# Shaping a minibinder for a TrpR like protein

A proline sits within a helix of the target, where its ring joins nearby leucines and a valine in a nonpolar surface bordered by charged residues. The target is the TrpR like protein YerC/YecD from the Patescibacteria group, and the binder is a helical miniprotein of 68 residues.

Target sequence: MAKFANPSKLSKEEQEKLLIQLCQAIAKLNNPAEAAQFLKDLLSSQEAEMLAKRLKTAELLIAGKTYADICSVLKMASNTVAKIHEWLKLSGEGYRLVLERISKEESARDSLEERFDYLSWRNVKRRYPLYFWPQLLLENVIKTAKEDDKRKLKVILKKMDKKAALYKRLDKLLNKYSSARRARRSN

Starting binder: DSDAFIELLAVFIRFLYYKELNAGSDSEAYRARARSYLNELIDLAKDNPNPFARSILAYAEYERPFYQ

A model of the two together, with the target as the first chain:
């Protein structure tokens, strides 16, 4: 193009270098804790959730689950599931590679350790659950909170930008677990 | 007691809010706000008896290196 290019548009070579660096960064992650730190820095919580859902959808499709089951379990639109399914028919080698490696690791730990599997998952959850899921922590807090505390949280929420993902999530949670649906006299 | 825990929650929510804003804009002002709330969050959570305070503290400790 003859006119001045948009400074945000990278050359093909520059784009390839950035993608290679990203792949190298992912390949250098040694364990789930390092992956969690990197993904937390790289992605919003919404982006991480969508990527996790896409991976799980691919796993369930490879396992032969129906679209209905997948949509119900993961709360995904059927056309999103269909797009992943079409990709798996055309390619999907990356999904199969990673999922096969995860499955082999779980198989190698099988049977004898199943009665201690809760302890193993508890240790993983101790290290990582808050790291990935501050929003789940907030949900559990709100679910068990006193009504007076929920009212105070609503005041805090009103000071937030209503377009923020955190606002939308907290508003939904406070409405879901409220025993008083509208502004009512305190009992 | 309950008032101490709601103060902890307010700081936790404010940290998450400014973290989200900083991620969207790469603003030093939002980052500085998030850092301030993170430090306060750690201080408030250390001695709070609510069962969730330990989990909030663990989360805050994982965040701390990123706000030095």
């Amino acid at each position: 193009m003859a006119k001045f290019a948009n400074p945000s548009k990278l050359s093909k070579e520059e784009q390839e270098k950035l993608l290679i660096q990203l792949c190298q960064a992912i390949a250098k992650l040694n364990n789930p804790a390092e992956a969690a730190q990197f993904l937390k820095d790289l992605l919003s919580s919404q982006e991480a959730e969508m990527l996790a859902k896409r991976l799980k959808t691919a796993e369930l499709l490879i396992a032969g689950k129906t679209y209905a089951d997948i949509c119900s379990v993961l709360k995904m639109a059927s056309n999103t599931v269909a797009k992943i399914h079409e990709w798996l028919k055309l390619s999907g080698e990356g999904y199969r590679l990673v999922l096969e490696r995860i499955s082999k690791e779980e198989s190698a730990r099988d049977s004898l350790e199943e009665r201690f599997d809760y302890l193993s998952w508890r240790n993983v959850k101790r290290r990582y659950p808050l790291y990935f899921w501050p929003q789940l922590l907030l949900e559990n807090v709100i679910k068990t909170a006193k009504e007076d505390d929920k009212r105070k949280l609503k005041v805090i929420l009103k000071k937030m930008d209503k377009k923020a993902a955190l606002y939308k999530r907290l508003d939904k949670l406070l409405n879901k677990y409220s025993s008083a649906r509208r502004a009512r006299r305190s009992n | 007691d309950s008032d101490a825990f709601i103060e902890l929650l307010a700081v936790f929510i404010r940290f998450l809010y400014y973290k989200e804003l900083n991620a969207g804009s790469d603003s030093e002002a939002y980052r500085a706000r998030a850092r301030s709330y993170l430090n306060e969050l750690i201080d408030l959570a250390k001695d709070n008896p609510n069962p969730f305070a330990r989990s909030i503290l663990a989360y805050a400790e994982y965040e701390r290196p990123f706000y030095q």

The starting binder lays its first and third helices against this surface, which includes the target's Pro134, Leu137, Leu138 and Val141. Substitutions always refer to the binder, while residues numbered above 100 belong to the target. Each mutant is made from, and compared with, the working design, meaning the best one so far. All structures are computer models, and every effect on binding is predicted from them rather than measured.

## D3E

Predicted binding is essentially unchanged by D3E. In helix 1, Asp3 forms a salt bridge with Lys152, whereas the longer glutamate only grazes that lysine as the binder shifts. This particular charge pair seems to contribute little, and Asp3 stays.

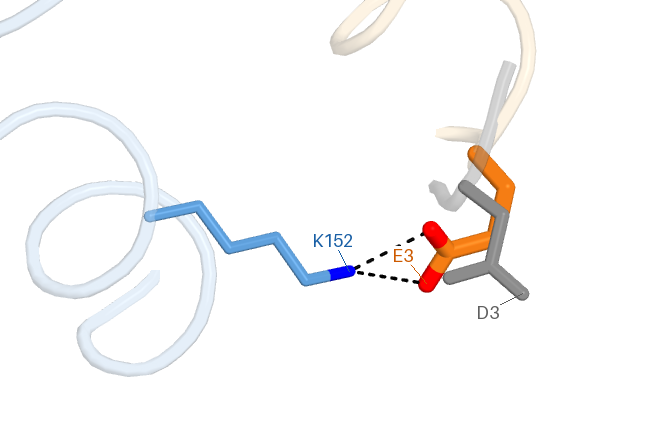
D3E beside target Lys152, with the old side chain in gray, the new one in orange and target residues in blue. Each close-up shows one of several predicted models, with close polar atoms joined by dashes; the text follows the consensus of the predictions, so the two can differ.

## Y62I and F66E

The Y62I and F66E mutant ranks about level with the working design. Both positions lie in helix 3. Tyr62 brushes the target's Lys40 and Tyr131, while isoleucine finds no steady partner. Phe66 has none to begin with, and glutamate only just reaches the target's Gln46. Little contact is exchanged, and neither substitution is kept.

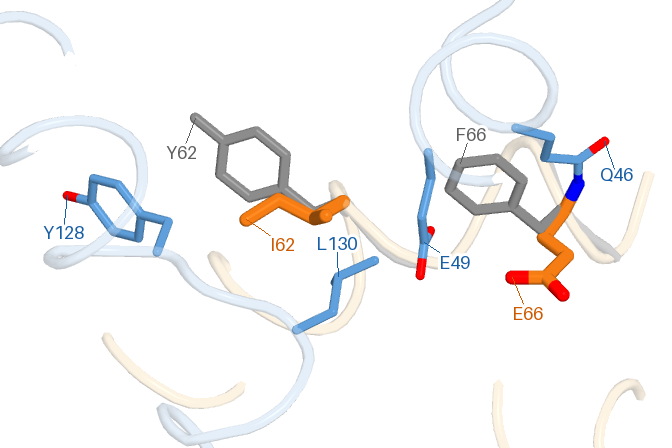
Y62I and F66E near target Gln46, Glu49, Tyr128 and Leu130, with the old binder overlaid on the new pose.

## F12M

F12M is predicted to impair binding. Phe12, in helix 1, rests against Pro134, Leu137 and Leu138. Methionine loses Leu138, and elsewhere the binder's Phe52 and Ser55 let go of Asn140 and Leu137, respectively. A flexible chain probably fills this nonpolar patch less well than a broad, rigid ring, so Phe12 remains.

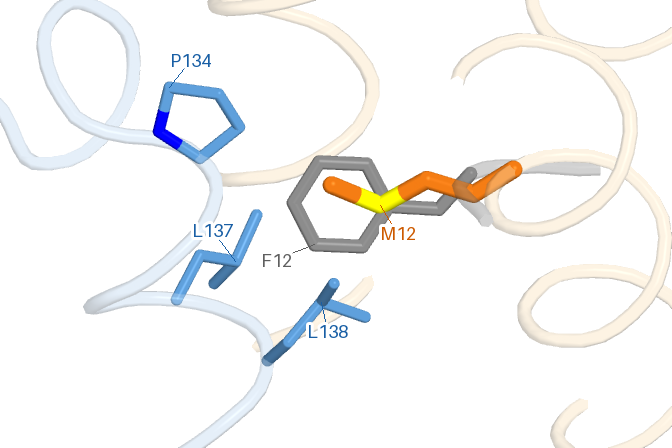
F12M with target Pro134, Leu137 and Leu138.

## I56M

With I56M, predicted affinity increases. Ile56, in helix 3, hardly reaches Leu137, but methionine packs against it in an adjusted pose. The longer, unbranched side chain plausibly closes a gap between nonpolar surfaces. Glu20 of the binder also gains Ala164, though it does so in the preceding mutants without evident benefit. Met56 enters the working design.

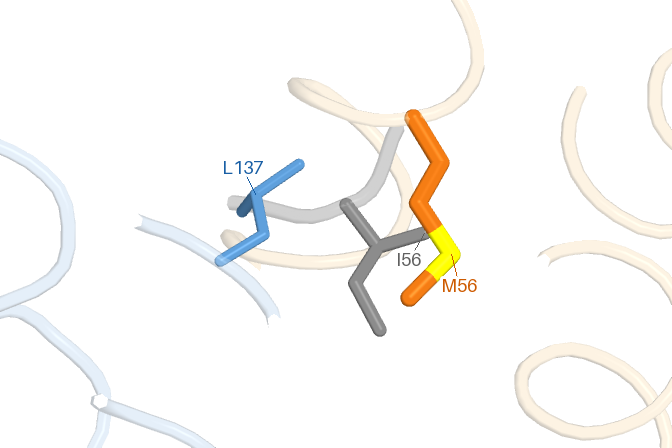
I56M next to target Leu137.

## F12L and Y62Q

Predicted affinity is lower for F12L with Y62Q. Leucine gives up the ring's contacts with Pro134 and Leu137 and only skims Leu138. Tyr62, which now lies against Leu130, becomes a glutamine that meets Tyr131 instead. The thinner packing at position 12 echoes F12M, but either substitution could contribute, and both are discarded.

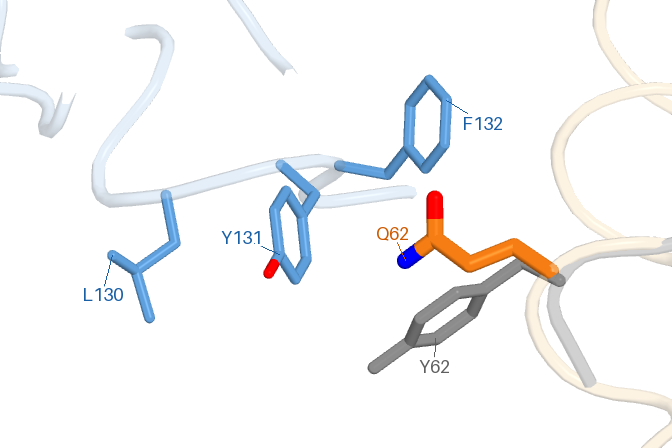
Y62Q with target Leu130, Tyr131 and Phe132.

## M56Y and A58G

Combining M56Y and A58G sharply reduces predicted binding. Beforehand, Met56 contacts Leu137 and Ala58 lightly touches Trp133. The mutant cannot be placed reliably on the target, so its contacts are unknown. Tyrosine may be too bulky where methionine fits, and glycine may destabilize helix 3. The working design is unchanged.

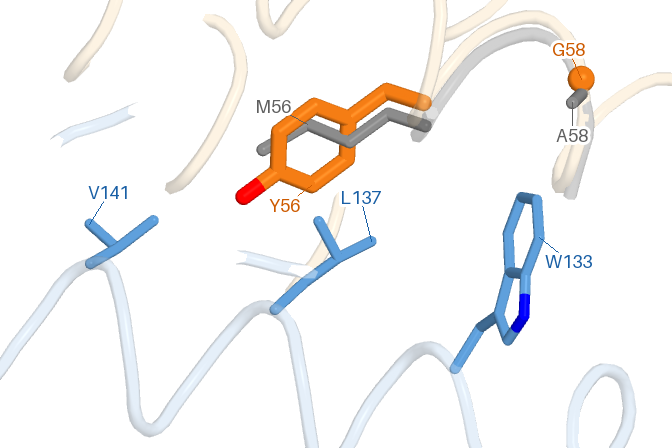
M56Y and A58G overlaid on the earlier design's pose, near target Trp133, Leu137 and Val141.

## F12Y, S55A and Y59E

The mutant carrying F12Y, S55A and Y59E ranks worse. Tyr12 keeps Leu137 and Leu138 but loses Pro134. In helix 3, glutamate makes only glancing contact with Phe132 and Pro134, where Tyr59 had packed against the proline. Position 55 moves from Trp133 and Leu137 to Tyr131. Uncovering Pro134 is a plausible cost, since aromatic rings pair well with proline, although no substitution is isolated here. None is retained.

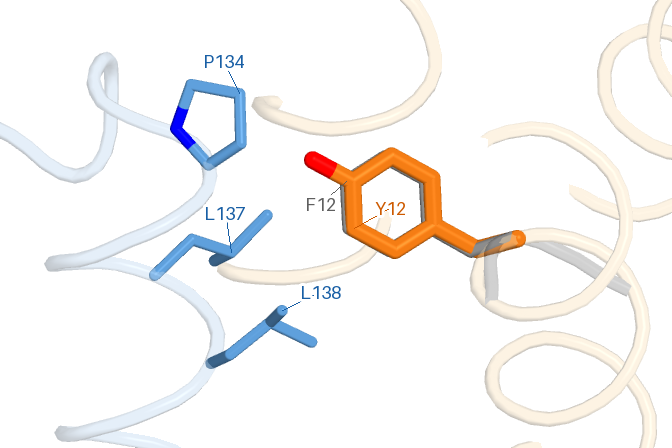
F12Y with target Pro134, Leu137 and Leu138, with the old binder overlaid on the new pose.

## L16V and F52I

Predicted affinity falls steeply with L16V and F52I. In helix 1, position 16 trades Pro134 for Leu166. In helix 3, Phe52 spans Leu137, Asn140 and Val141, but isoleucine reaches only Val141. As the binder moves, its Tyr17 and Glu20 lose backbone hydrogen bonds to Asp161 and Ala165, and a new salt bridge from Glu20 to Arg169 evidently fails to compensate. The smaller, branched side chains may seat the helices poorly, and both are dropped.

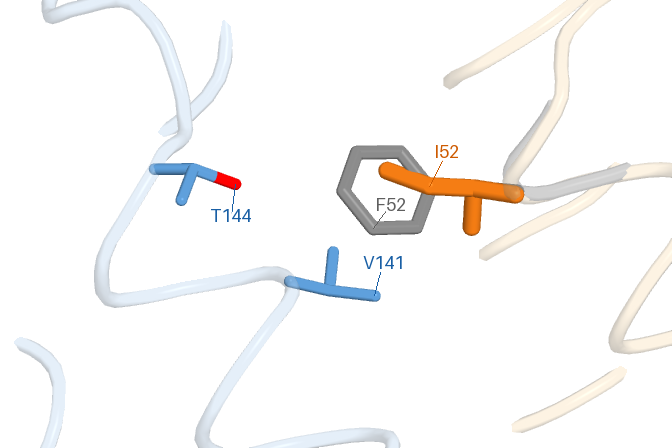
F52I near target Val141 and Thr144, with the old binder overlaid on the new pose.

## Y17I and E20K

Together, Y17I and E20K are predicted to weaken binding. In helix 1, Tyr17 contacts Met160 and Ala164 and hydrogen bonds to the Asp161 backbone, while isoleucine retains only Ala164. Glu20 hydrogen bonds to the backbone of Ala165 and Leu166, whereas lysine has no lasting contact. A carboxylate suits the exposed backbone NH groups at the start of a helix, and lysine cannot accept their hydrogen bonds. The lost bonds probably matter, and the pair is not adopted.

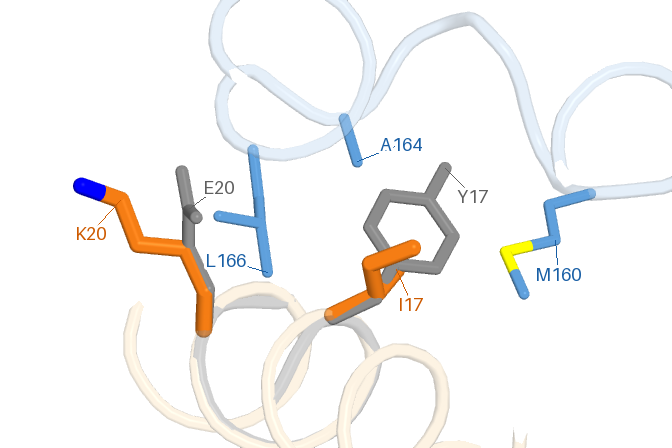
Y17I and E20K near target Met160, Ala164 and Leu166, with the old binder overlaid on the new pose.

## S2D and N50Q

Predicted affinity decreases when S2D accompanies N50Q. Ser2, at the start of helix 1, is only loosely in touch with Asp149, and aspartate forms a salt bridge with Lys146 instead. However, the bridge from Asp3 to Lys152 disappears, as does the contact of Phe52 with Asn140. Loop position 50 has no steady partner as either residue. The new charge pair may simply displace other interactions, and the mutant is set aside.

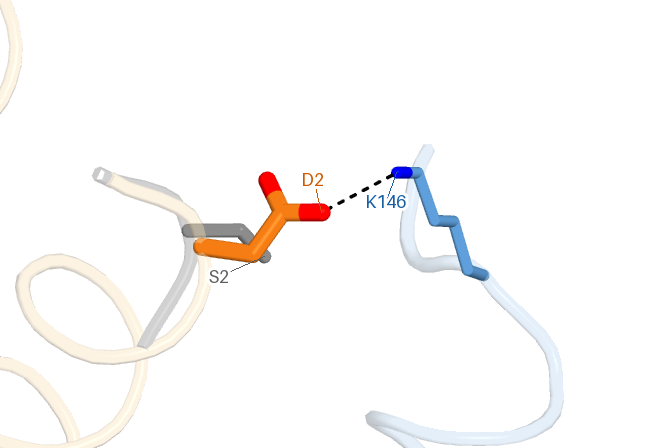
S2D beside target Lys146, with the old binder overlaid on the new pose.

## I13Y and Y62M

The I13Y and Y62M mutant ranks far worse. In the working design, Ile13 of helix 1 nestles against Leu138 and Leu170, and Tyr62 covers Leu130. Modelling gives no trustworthy arrangement for the mutant. A large ring with a hydroxyl could crowd the nonpolar space around position 13, but Y62M may share the responsibility. Neither is carried forward.

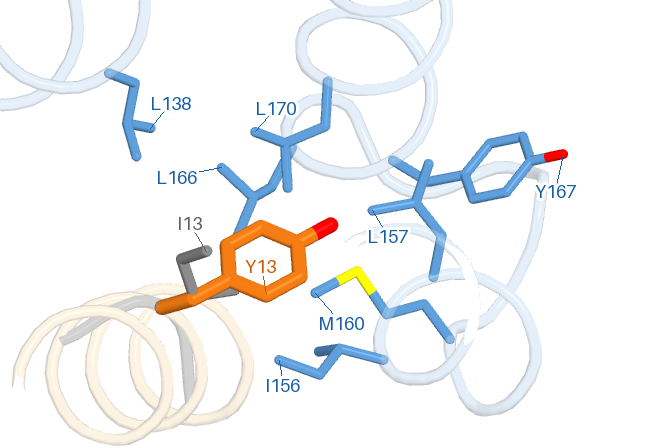
I13Y overlaid on the earlier design's pose, among target residues including Leu138, Ile156, Met160 and Leu170.

## F52Y and S55P

Predicted binding is improved by F52Y with S55P. Tyr52 preserves the ring's contacts with Leu137, Asn140 and Val141, and it hydrogen bonds to Thr144 and the Asn140 backbone. Proline keeps Leu137 and exchanges Trp133 for Trp121 as the binder resettles. Both the added hydroxyl and the nonpolar proline ring appear to suit their neighbors, and the working design takes both.

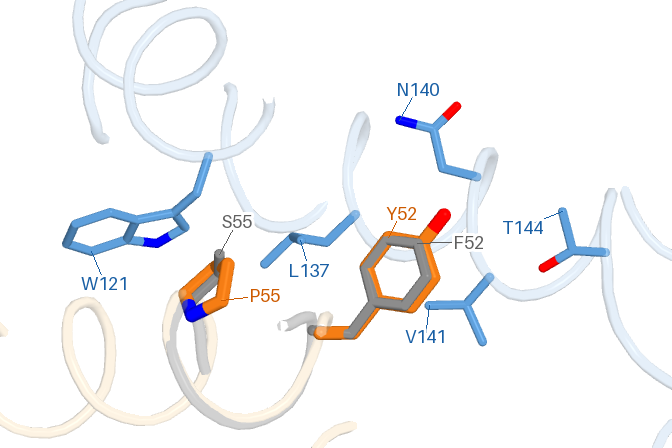
F52Y and S55P with target Trp121, Leu137, Asn140, Val141 and Thr144, with the old binder overlaid on the new pose.

## Y17E, P51R and A58E

Predicted affinity is higher with Y17E, P51R and A58E. Glu17 loses Ala164 but keeps Met160 and the hydrogen bond to the Asp161 backbone, so that bond needs no aromatic ring. In the loop, Arg51 reaches Thr144, where proline had no steady partner. Glu58 gives up alanine's contacts with Trp121 and Trp133. The binder also shifts, bringing its Ile13 to Ile156 and its Leu21 to Asp161. The gain cannot be assigned to one substitution, and all three are kept.

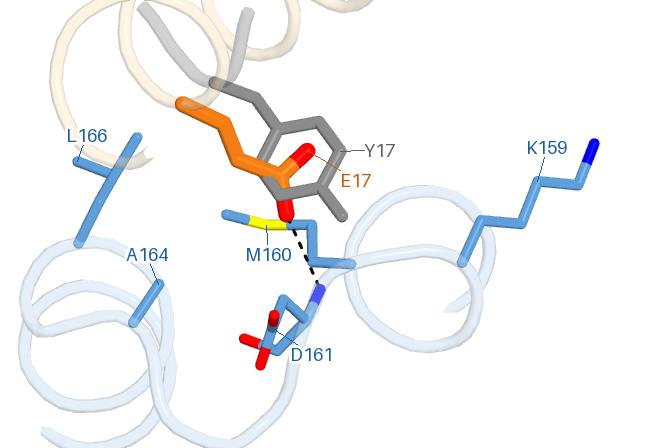
Y17E with target Lys159, Met160, Asp161, Ala164 and Leu166.

## Y52H and R54N

Y52H with R54N is predicted to improve binding. Histidine retains Asn140, Val141 and the hydrogen bond to Thr144, but loses Leu137 and the bond to the Asn140 backbone. In helix 3, Asn54 grazes Trp121, where arginine had no stable contact. In the shifted pose, Glu58 gains a hydrogen bond to Trp121 and Phe12 leaves Leu137. These mixed changes do not clearly explain the outcome. Both substitutions join the working design.

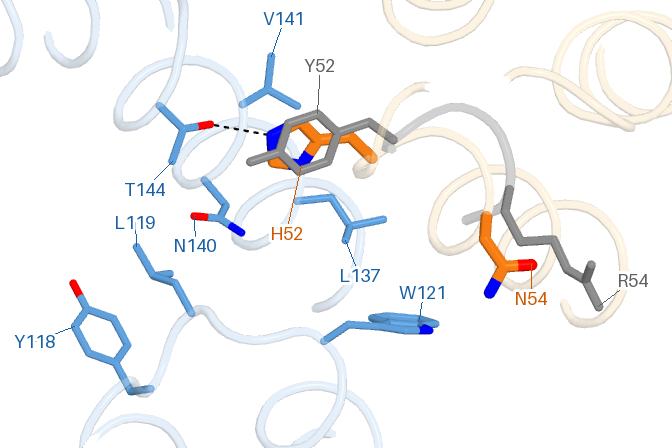
Y52H and R54N near target residues including Trp121, Asn140, Val141 and Thr144.

## I13L

I13L leaves predicted affinity about where it was. Leucine holds Leu138 and Leu170 but lacks isoleucine's contacts with Ile156 and Met160, and the binder's Leu9 loses Val141. An aliphatic side chain of the same size seems sufficient despite these losses. With no gain, Ile13 stays.

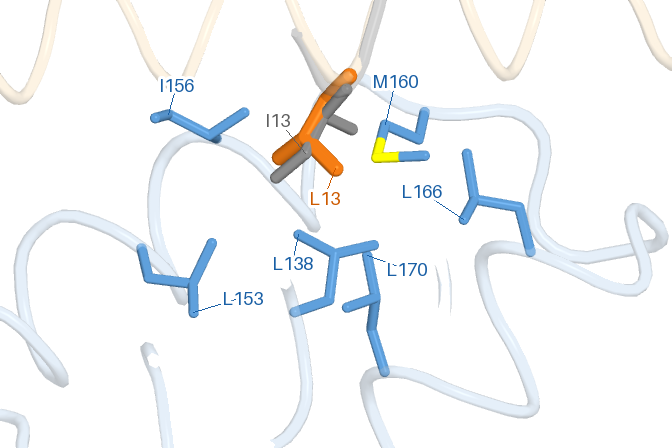
I13L among target Leu138, Leu153, Ile156, Met160, Leu166 and Leu170.

## I6D

Predicted binding is reduced by I6D. Ile6, in helix 1, lies against Asp149 and Lys152. Aspartate forms a salt bridge with the lysine but also brings its negative charge close to Asp149, which loses its hydrogen bond from the binder's Ser2. Repulsion and lost nonpolar surface probably outweigh the new bridge, so Ile6 is retained.

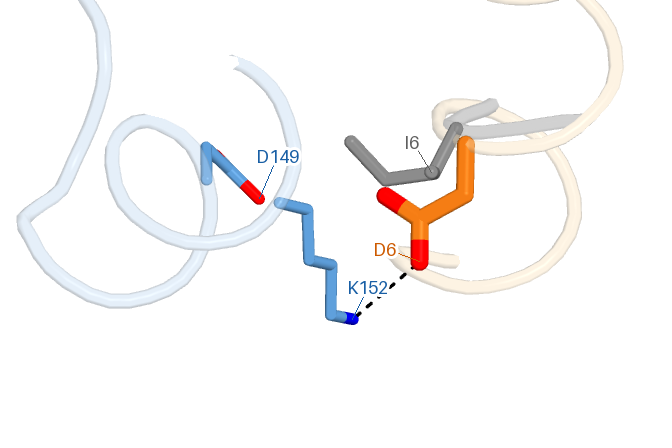
I6D with target Asp149 and Lys152, with the old binder overlaid on the new pose.

## What this target wants from a binder

The best design carries Y17E, P51R, F52H, R54N, S55P, I56M and A58E. Its predicted binding is far better than that of the starting binder, and its interface is modelled with confidence.

Final binder: DSDAFIELLAVFIRFLEYKELNAGSDSEAYRARARSYLNELIDLAKDNPNRHANPMLEYAEYERPFYQ

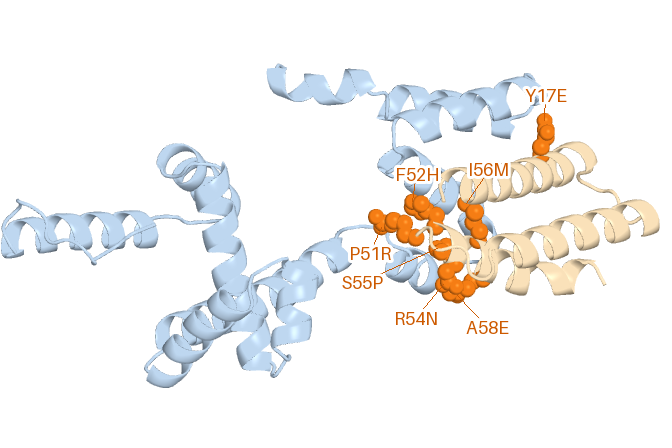
The final complex, with the target in pale blue, the binder in pale orange and side chains that differ from the start as orange spheres.

Along helix 1, the predictions favor a nonpolar center: phenylalanine at 12 against Pro134 and Leu138, isoleucine or leucine at 13 against Leu138 and Leu170, and leucine at 16 against Pro134. Isoleucine is preferred to aspartate at 6. Positions 17 and 20 appear to need side chains that hydrogen bond to the target backbone at Asp161, Ala165 and Leu166, as glutamates do.

Along helix 3, they favor methionine at 56 and a ring at 52 that covers Val141 while hydrogen bonding to Thr144. In the final model, Pro55 meets Trp121 and Leu137, Glu58 engages Trp121 and Lys125, and Tyr59 and Tyr62 cover Leu130 and Trp133, with Tyr59 also on Pro134.

The clearest changes to avoid are methionine at 12 and a negative charge at 6, beside Asp149. Tyrosine at 13 or 56, glycine at 58, lysine at 20 and smaller branched residues at 16 or 52 also merit caution, though each appears only alongside another substitution. A new salt bridge is not enough to raise predicted affinity when it costs packing or backbone hydrogen bonds.